# Binder mutations at the interface with a DUF3297 family protein

The target is a DUF3297 family protein from the Telluria group.

Target sequence: MNDTATLPPLPDRLSIDPSSPFHNRDVFQHDIGIRFNDKDRTDVEEYCLSEGWIKVAAGKTLDRKGKPMLIKLKGKVEAFYK

Starting minibinder sequence: GPPPVVIEVADGQATPDALRRRVREAGAKGHVIFRFRGVEVEVSDPVTDEVIELVARLLRDAA

Structure prediction before any mutation:
């Protein structure tokens, strides 16, 4: 993307994993902040606003494909551009 | 697949030892949801000691 004069709308669901169907390269041209239950978080791998959850990496634990195992936390989610 | 095993966590029970005991008692092997003070933490296979330690911290921090 060579010219991004305005911010794209933040999607309802967004993943940092490039292989995810919820990945969005245009959004990731910008810094994204996540607040969960009114607290800022910097460890969010994926969120969904309408369903009210975030996914965070489970420390060093890996899934069967060698990717970080994710833990889902259900609660109040806010996403914003920094 | 099988539905997740839901574990309701009492006040003072969001500790690694207590969570580990609850998982063992429930016979949970793969898909578990921990509920604590209005927060749900969903964990898929594997439910290891490392994952349990992290869940305990997440529940206390998020609640």
């Amino acid at each position: 993307m060579n010219d991004t004069a305005t911010l794209p709308p933040l999607p309802d669901r967004l993943s940092i994993d490039p292989s995810s169907p919820f990945h969005n390269r245009d959004v990731f041209q910008h810094d994204i902040g996540i607040r969960f239950n009114d607290k800022d978080r910097t460890d969010v791998e994926e969120y969904c606003l309408s369903e009210g959850w975030i996914k965070v990496a489970a420390g060093k634990t890996l899934d069967r494909k060698g990717k970080p195992m994710l833990i889902k936390l259900k609660g109040k989610v806010e996403a914003f551009y920094k | 697949g099988p539905p997740p095993v839901v574990i309701e966590v009492a006040d003072g029970q969001a500790t690694p030892d207590a969570l580990r005991r609850r998982v063992r008692e429930a016979g949970a092997k793969g898909h578990v949801i921990f509920r604590f003070r209005g927060v749900e933490v969903e964990v898929s296979d594997p439910v290891t000691d490392e994952v349990i330690e992290l869940v305990a911290r997440l529940l206390r921090d998020a609640a």

All structures and binding outcomes described here come from prediction rather than measurement.

## Glu40→Tyr

The mutation Glu40→Tyr, in strand 3 of the binder, is predicted to be damaging relative to the starting design. Glu40 forms a backbone-to-backbone hydrogen bond with target Lys74, whereas the tyrosine candidate cannot be placed reliably on the target. Tyrosine could in principle make the same bond, so the cause is unclear.

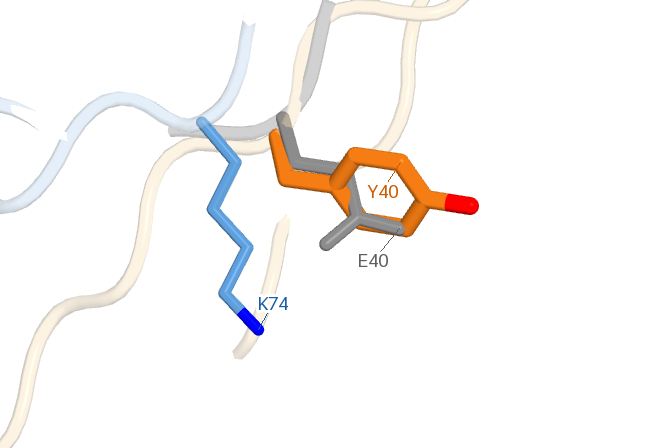
Glu40→Tyr beside target Lys74, with the old side chain in gray, the new one in orange and the target in blue. These views use one predicted model apiece and draw its polar contacts as dashes; the text goes by what most predictions agree on, which may be fewer bonds.

## Leu58→Ile

In helix 2, Leu58→Ile is predicted to be tolerated. The leucine rests against target Val56, Ile71 and Leu73. Its branched isomer retains Ile71 and Leu73, perhaps enough hydrophobic contact, although binder Glu50 also loses its hydrogen bond to the backbone of target Lys60. The starting design remains the running best.

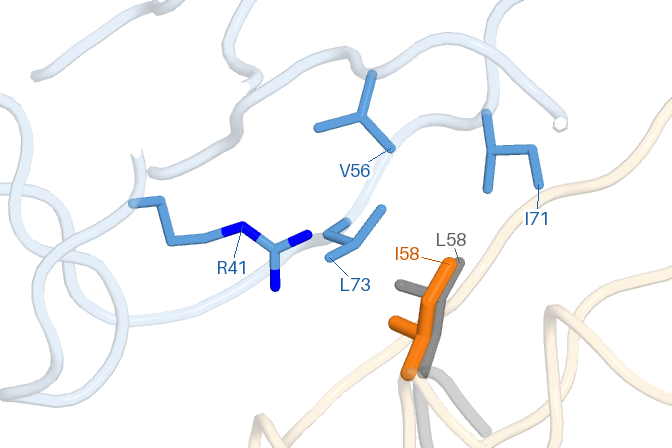
Leu58→Ile with target Arg41, Val56, Ile71 and Leu73.

## Glu42→Asp

Shortening a strand 3 side chain with Glu42→Asp leaves the modelled interaction about the same. Aspartate preserves both the negative charge and the backbone pairing with target Lys72, and also lies against that lysine. The mutation is not retained.

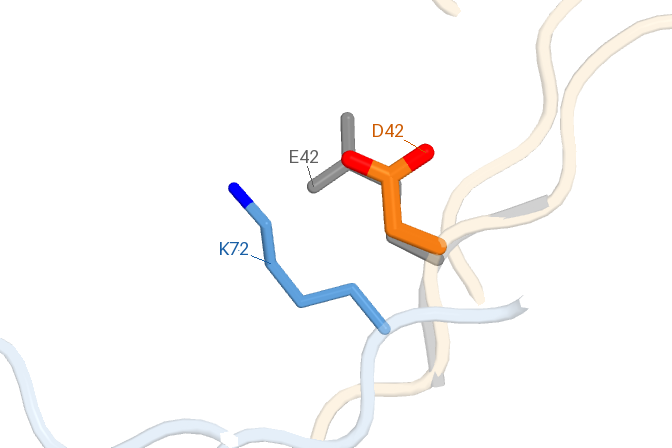
Glu42→Asp beside target Lys72.

## Asp61→Asn

The candidate carrying Asp61→Asn, near the end of helix 2, is expected to be a weaker binder. Asp61 hydrogen-bonds through its backbone to target Lys39; with asparagine, no dependable binding arrangement emerges. Losing a negative charge near the lysine may matter, but this is only an inference.

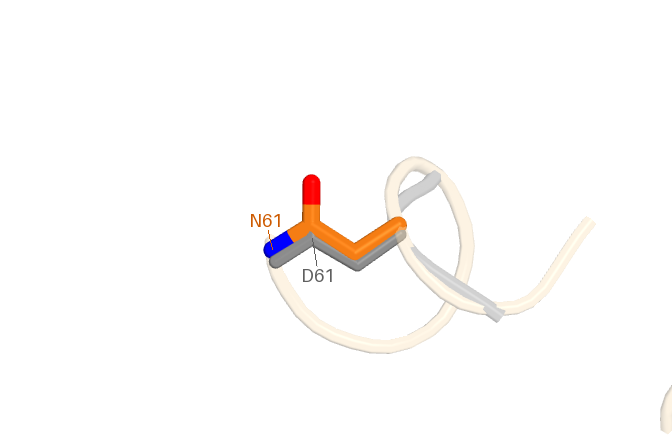
Asp61→Asn superimposed on the earlier design's pose, with no target residue near enough to draw.

## Val43→Leu and Val51→Leu

Together, Val43→Leu in strand 3 and Val51→Leu in helix 2 have a neutral predicted effect. Binder position 43 still meets target Ile71. Position 51 exchanges its packing against target Thr61 and Met69 for glancing contact with Ala58 and Ile71, and binder Glu50 loses its bond to target Lys60. The added bulk offers no evident benefit, and neither mutation is kept.

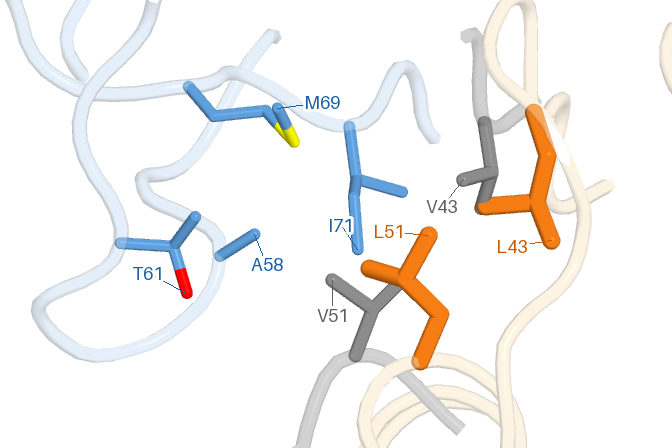
Val43→Leu and Val51→Leu with target Ala58, Thr61, Met69 and Ile71.

## Glu50→Trp

With Glu50→Trp in helix 2, the modelled interaction gets weaker. Glutamate hydrogen-bonds to a target loop, at Thr61 and the backbone of Lys60. A bulky indole cannot accept hydrogen bonds as a carboxylate does, which may explain the result, although this candidate's placement is too uncertain to assign contacts.

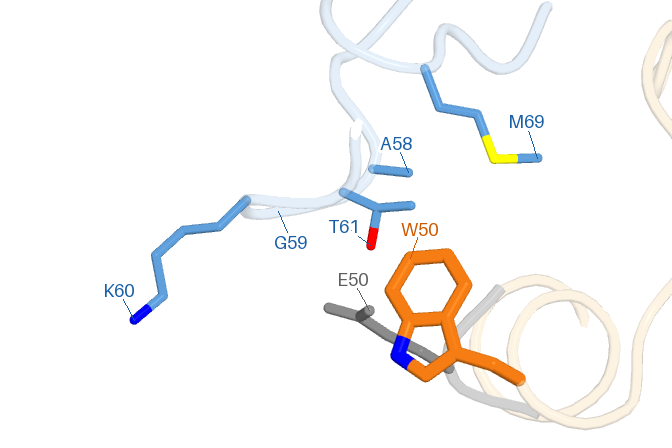
Glu50→Trp with target Ala58, Gly59, Lys60, Thr61 and Met69.

## Pro46→Arg

Pro46→Arg, in a binder loop, is predicted to be advantageous. Proline only grazes target Met69, while arginine hydrogen-bonds to the backbone of target Leu62. A long hydrogen-bond donor plausibly suits this target loop, where backbone carbonyls can be free of strand pairing. This candidate becomes the running best.

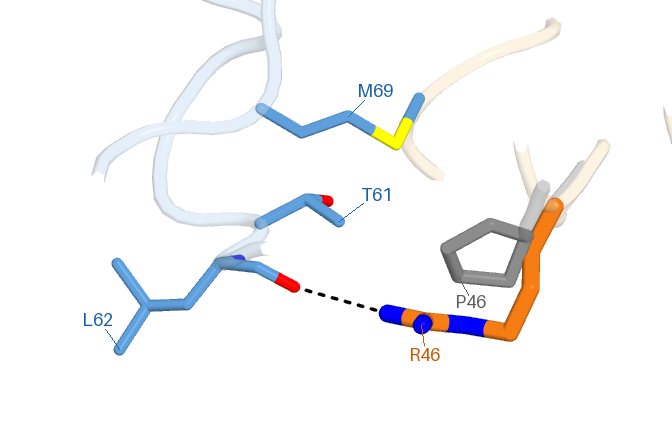
Pro46→Arg with target Thr61, Leu62 and Met69.

## Glu42→Asp and Leu54→Phe

Added to the Arg46 design, Glu42→Asp and the helix 2 mutation Leu54→Phe are predicted to be tolerated. In this background Glu42 has a salt bridge to target Lys72, which aspartate loses while keeping the backbone bond. Phenylalanine extends leucine's contact with target Ala58 and Ile71 to Val56, Ala57 and Gly59, but binder Glu50 loses its bond to target Lys60. Gains and losses may cancel, and the pair is set aside.

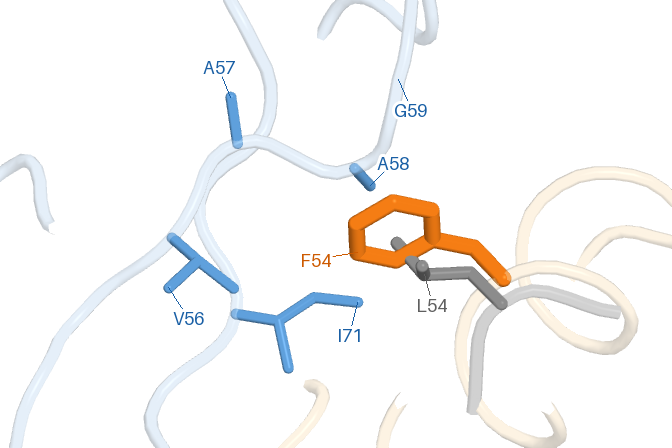
Leu54→Phe with target Val56, Ala57, Ala58, Gly59 and Ile71.

## Glu42→Tyr

The predicted effect of Glu42→Tyr is negative. Tyrosine maintains the backbone pairing and lies against target Lys72 and Lys74, but cannot form the salt bridge. Packing also disappears between binder Glu40 and target Lys74, and between binder Val43 and target Ile71. Since the preceding candidate loses the bridge without a net penalty, disturbance of these neighbours may contribute.

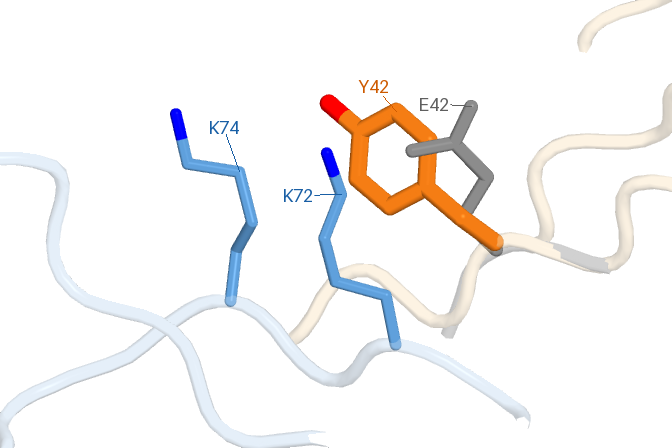
Glu42→Tyr beside target Lys72 and Lys74.

## Leu54→His

The modelled interaction is essentially unchanged by Leu54→His. Histidine stays against target Ala58, trades Ile71 for Gly59, and hydrogen-bonds to the backbones of Ala57 and Gly59. Binder Val43 also loses its contact with target Ile71. The polar gains appear to balance the hydrophobic losses, and the running best keeps its leucine.

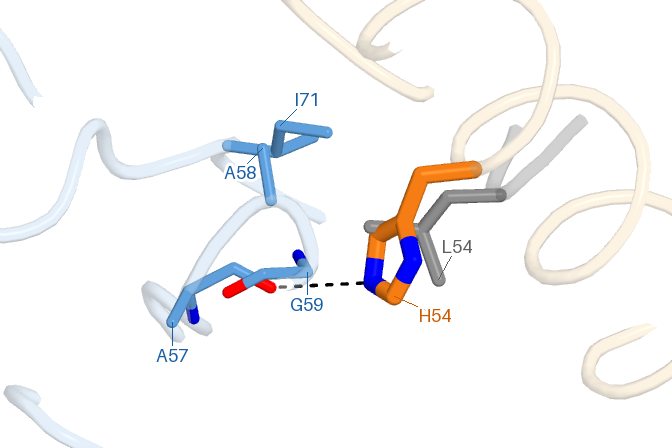
Leu54→His with target Ala57, Ala58, Gly59 and Ile71.

## Val41→Ala

With Val41→Ala in strand 3, the candidate is expected to be a much stronger binder. Valine and alanine alike only brush target Ile71, Lys72 and Leu73. Elsewhere, binder Ala62 gains a backbone hydrogen bond to target Asn37, and binder Val43 loses its packing against target Ile71. These contacts do not explain so large an effect, though a smaller side chain might let the strand and helix settle differently. Ala41 joins Arg46 in the running best.

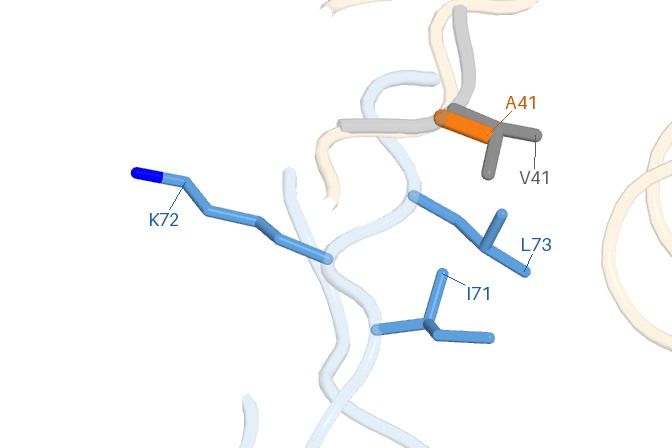
Val41→Ala with target Ile71, Lys72 and Leu73.

## Asp61→Met

Asp61→Met is predicted to be severely damaging. The backbone hydrogen bond to target Lys39 persists, and binder Glu42 even gains a salt bridge to target Lys72, so the contacts leave the decline unexplained. Methionine and asparagine both remove the charge at binder position 61, which suggests an electrostatic role for aspartate.

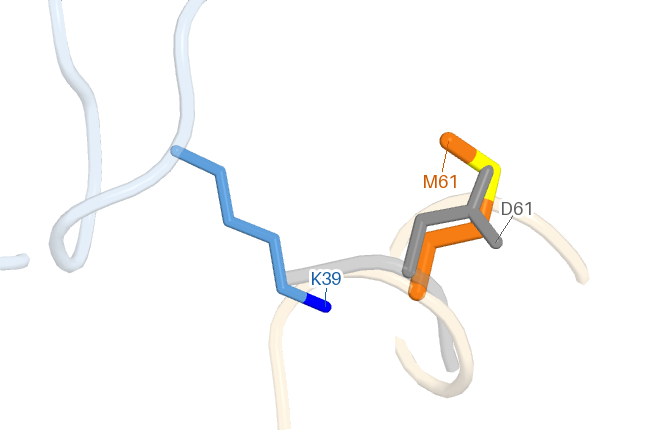
Asp61→Met beside target Lys39.

## Gly38→Leu and Arg46→Leu

When the loop mutations Gly38→Leu and Arg46→Leu are combined, the modelled interaction gets weaker. Binder Gly38 skims target Lys74, and leucine adds only marginal contact with target Asn37 and Gly75. Binder Leu46 loses the hydrogen bond to target Leu62 and merely grazes Met69. Either that loss or the removal of a flexible glycine could be responsible.

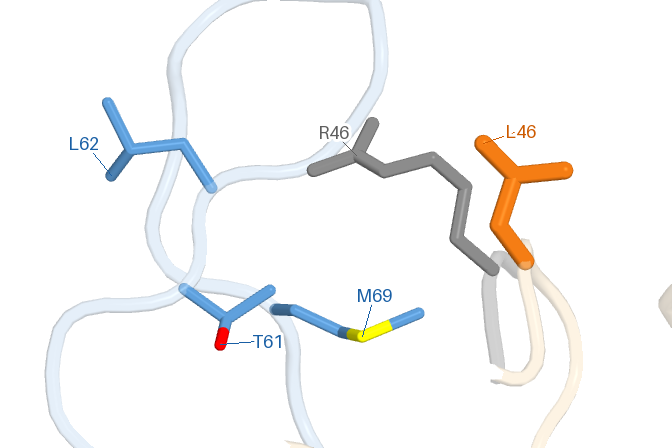
Arg46→Leu with target Thr61, Leu62 and Met69.

## Glu40→Tyr and Glu42→Met

Pairing Glu40→Tyr with Glu42→Met has a strongly negative predicted effect. The new residues keep the backbone bonds to target Lys74 and Lys72, respectively, and lie against those lysines. Removing acidic side chains opposite a positively charged strand is a plausible cause, although the share of each mutation cannot be separated.

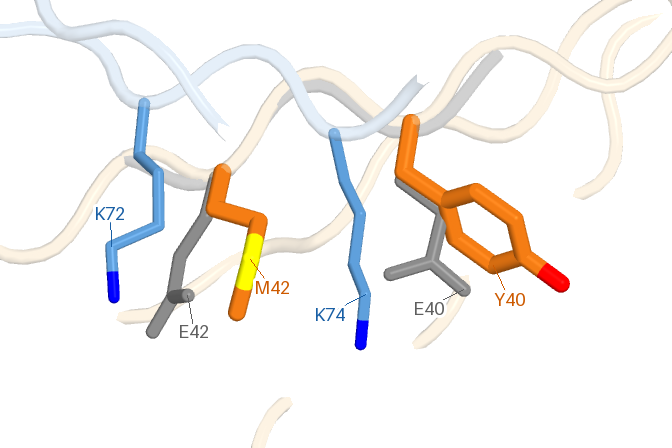
Glu40→Tyr and Glu42→Met with target Lys72 and Lys74.

## Leu54→His and Ala62→Ser

With Leu54→His and Ala62→Ser, both in helix 2, the modelled interaction gets stronger. Histidine keeps leucine's contact with target Ala58 and adds Gly59, hydrogen-bonding to its backbone. Serine, like alanine, sits against target Phe36 and bonds through its backbone to Asn37. Elsewhere, binder Arg46 now meets target Met69, binder Val55 meets target Ile71, and binder Glu50 bonds to the backbone of target Thr61.

Histidine alone is neutral in an earlier background and serine is never tested alone, so the credit belongs to the pair. Both are carried forward.

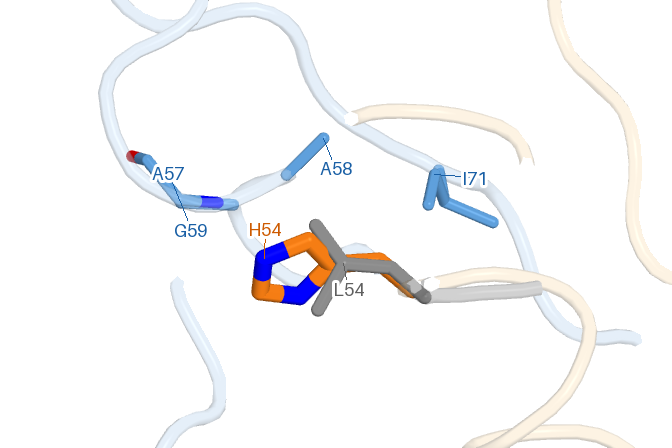
Leu54→His near target Ala57, Ala58, Gly59 and Ile71.

## Val51→His

The Val51→His candidate is expected to be a far weaker binder. Valine fits against target Thr61 and Met69, whereas histidine contacts Ala58, Met69 and Ile71. In the nearby binder loop, Asp45 loses its salt bridge to target Arg64 and its packing against Met69, and binder Arg46 loses its bond to target Leu62. The larger, polar ring seems to unsettle this region, and valine is retained.

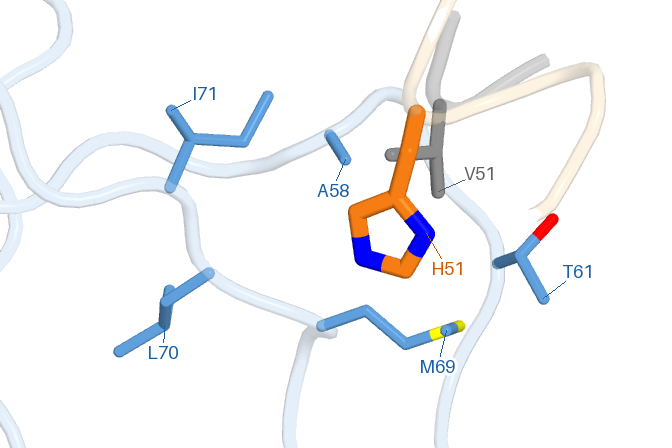
Val51→His with target Ala58, Thr61, Met69, Leu70 and Ile71.

## The resulting design

The overall best combines Val41→Ala, Pro46→Arg, Leu54→His and Ala62→Ser. It is expected to be a much stronger binder than the starting design, and its interface is predicted with confidence.

Final sequence: GPPPVVIEVADGQATPDALRRRVREAGAKGHVIFRFRGVEAEVSDRVTDEVIEHVARLLRDSA

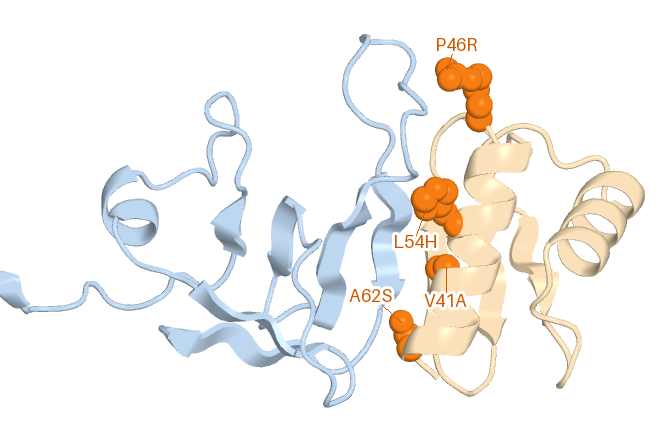
The whole final complex, with the target in pale blue, the binder in pale orange and side chains that differ from the start as orange spheres.

## What this target wants from a binder

Along binder strand 3, the predictions favor backbone pairing with target Lys74 and Lys72 through acidic residues: glutamate at 40, and glutamate or aspartate at 42. Between them, alanine is strongly preferred to valine at 41.

Against the target loop from Ala58 to Arg64, they favor polar side chains that reach the backbone. Binder Asp45, Arg46 and Glu50 do this, with Asp45 also forming a salt bridge to target Arg64. Binder His54 adds another such bond, although its predicted benefit appears only alongside Ser62.

Hydrophobic contact comes from binder Val51 on target Thr61 and Met69, and from binder Val55 and Leu58 on the patch around target Ile71. At the helix end, the models favor binder Asp61 near target Lys39, with a small residue at binder position 62 against target Phe36.

The predictions argue against tyrosine at binder positions 40 or 42, tryptophan at 50, histidine at 51, uncharged replacements at 61, and leucines at 38 and 46 together. Added bulk alone brings no predicted gain, and appears most costly where it replaces a negative charge.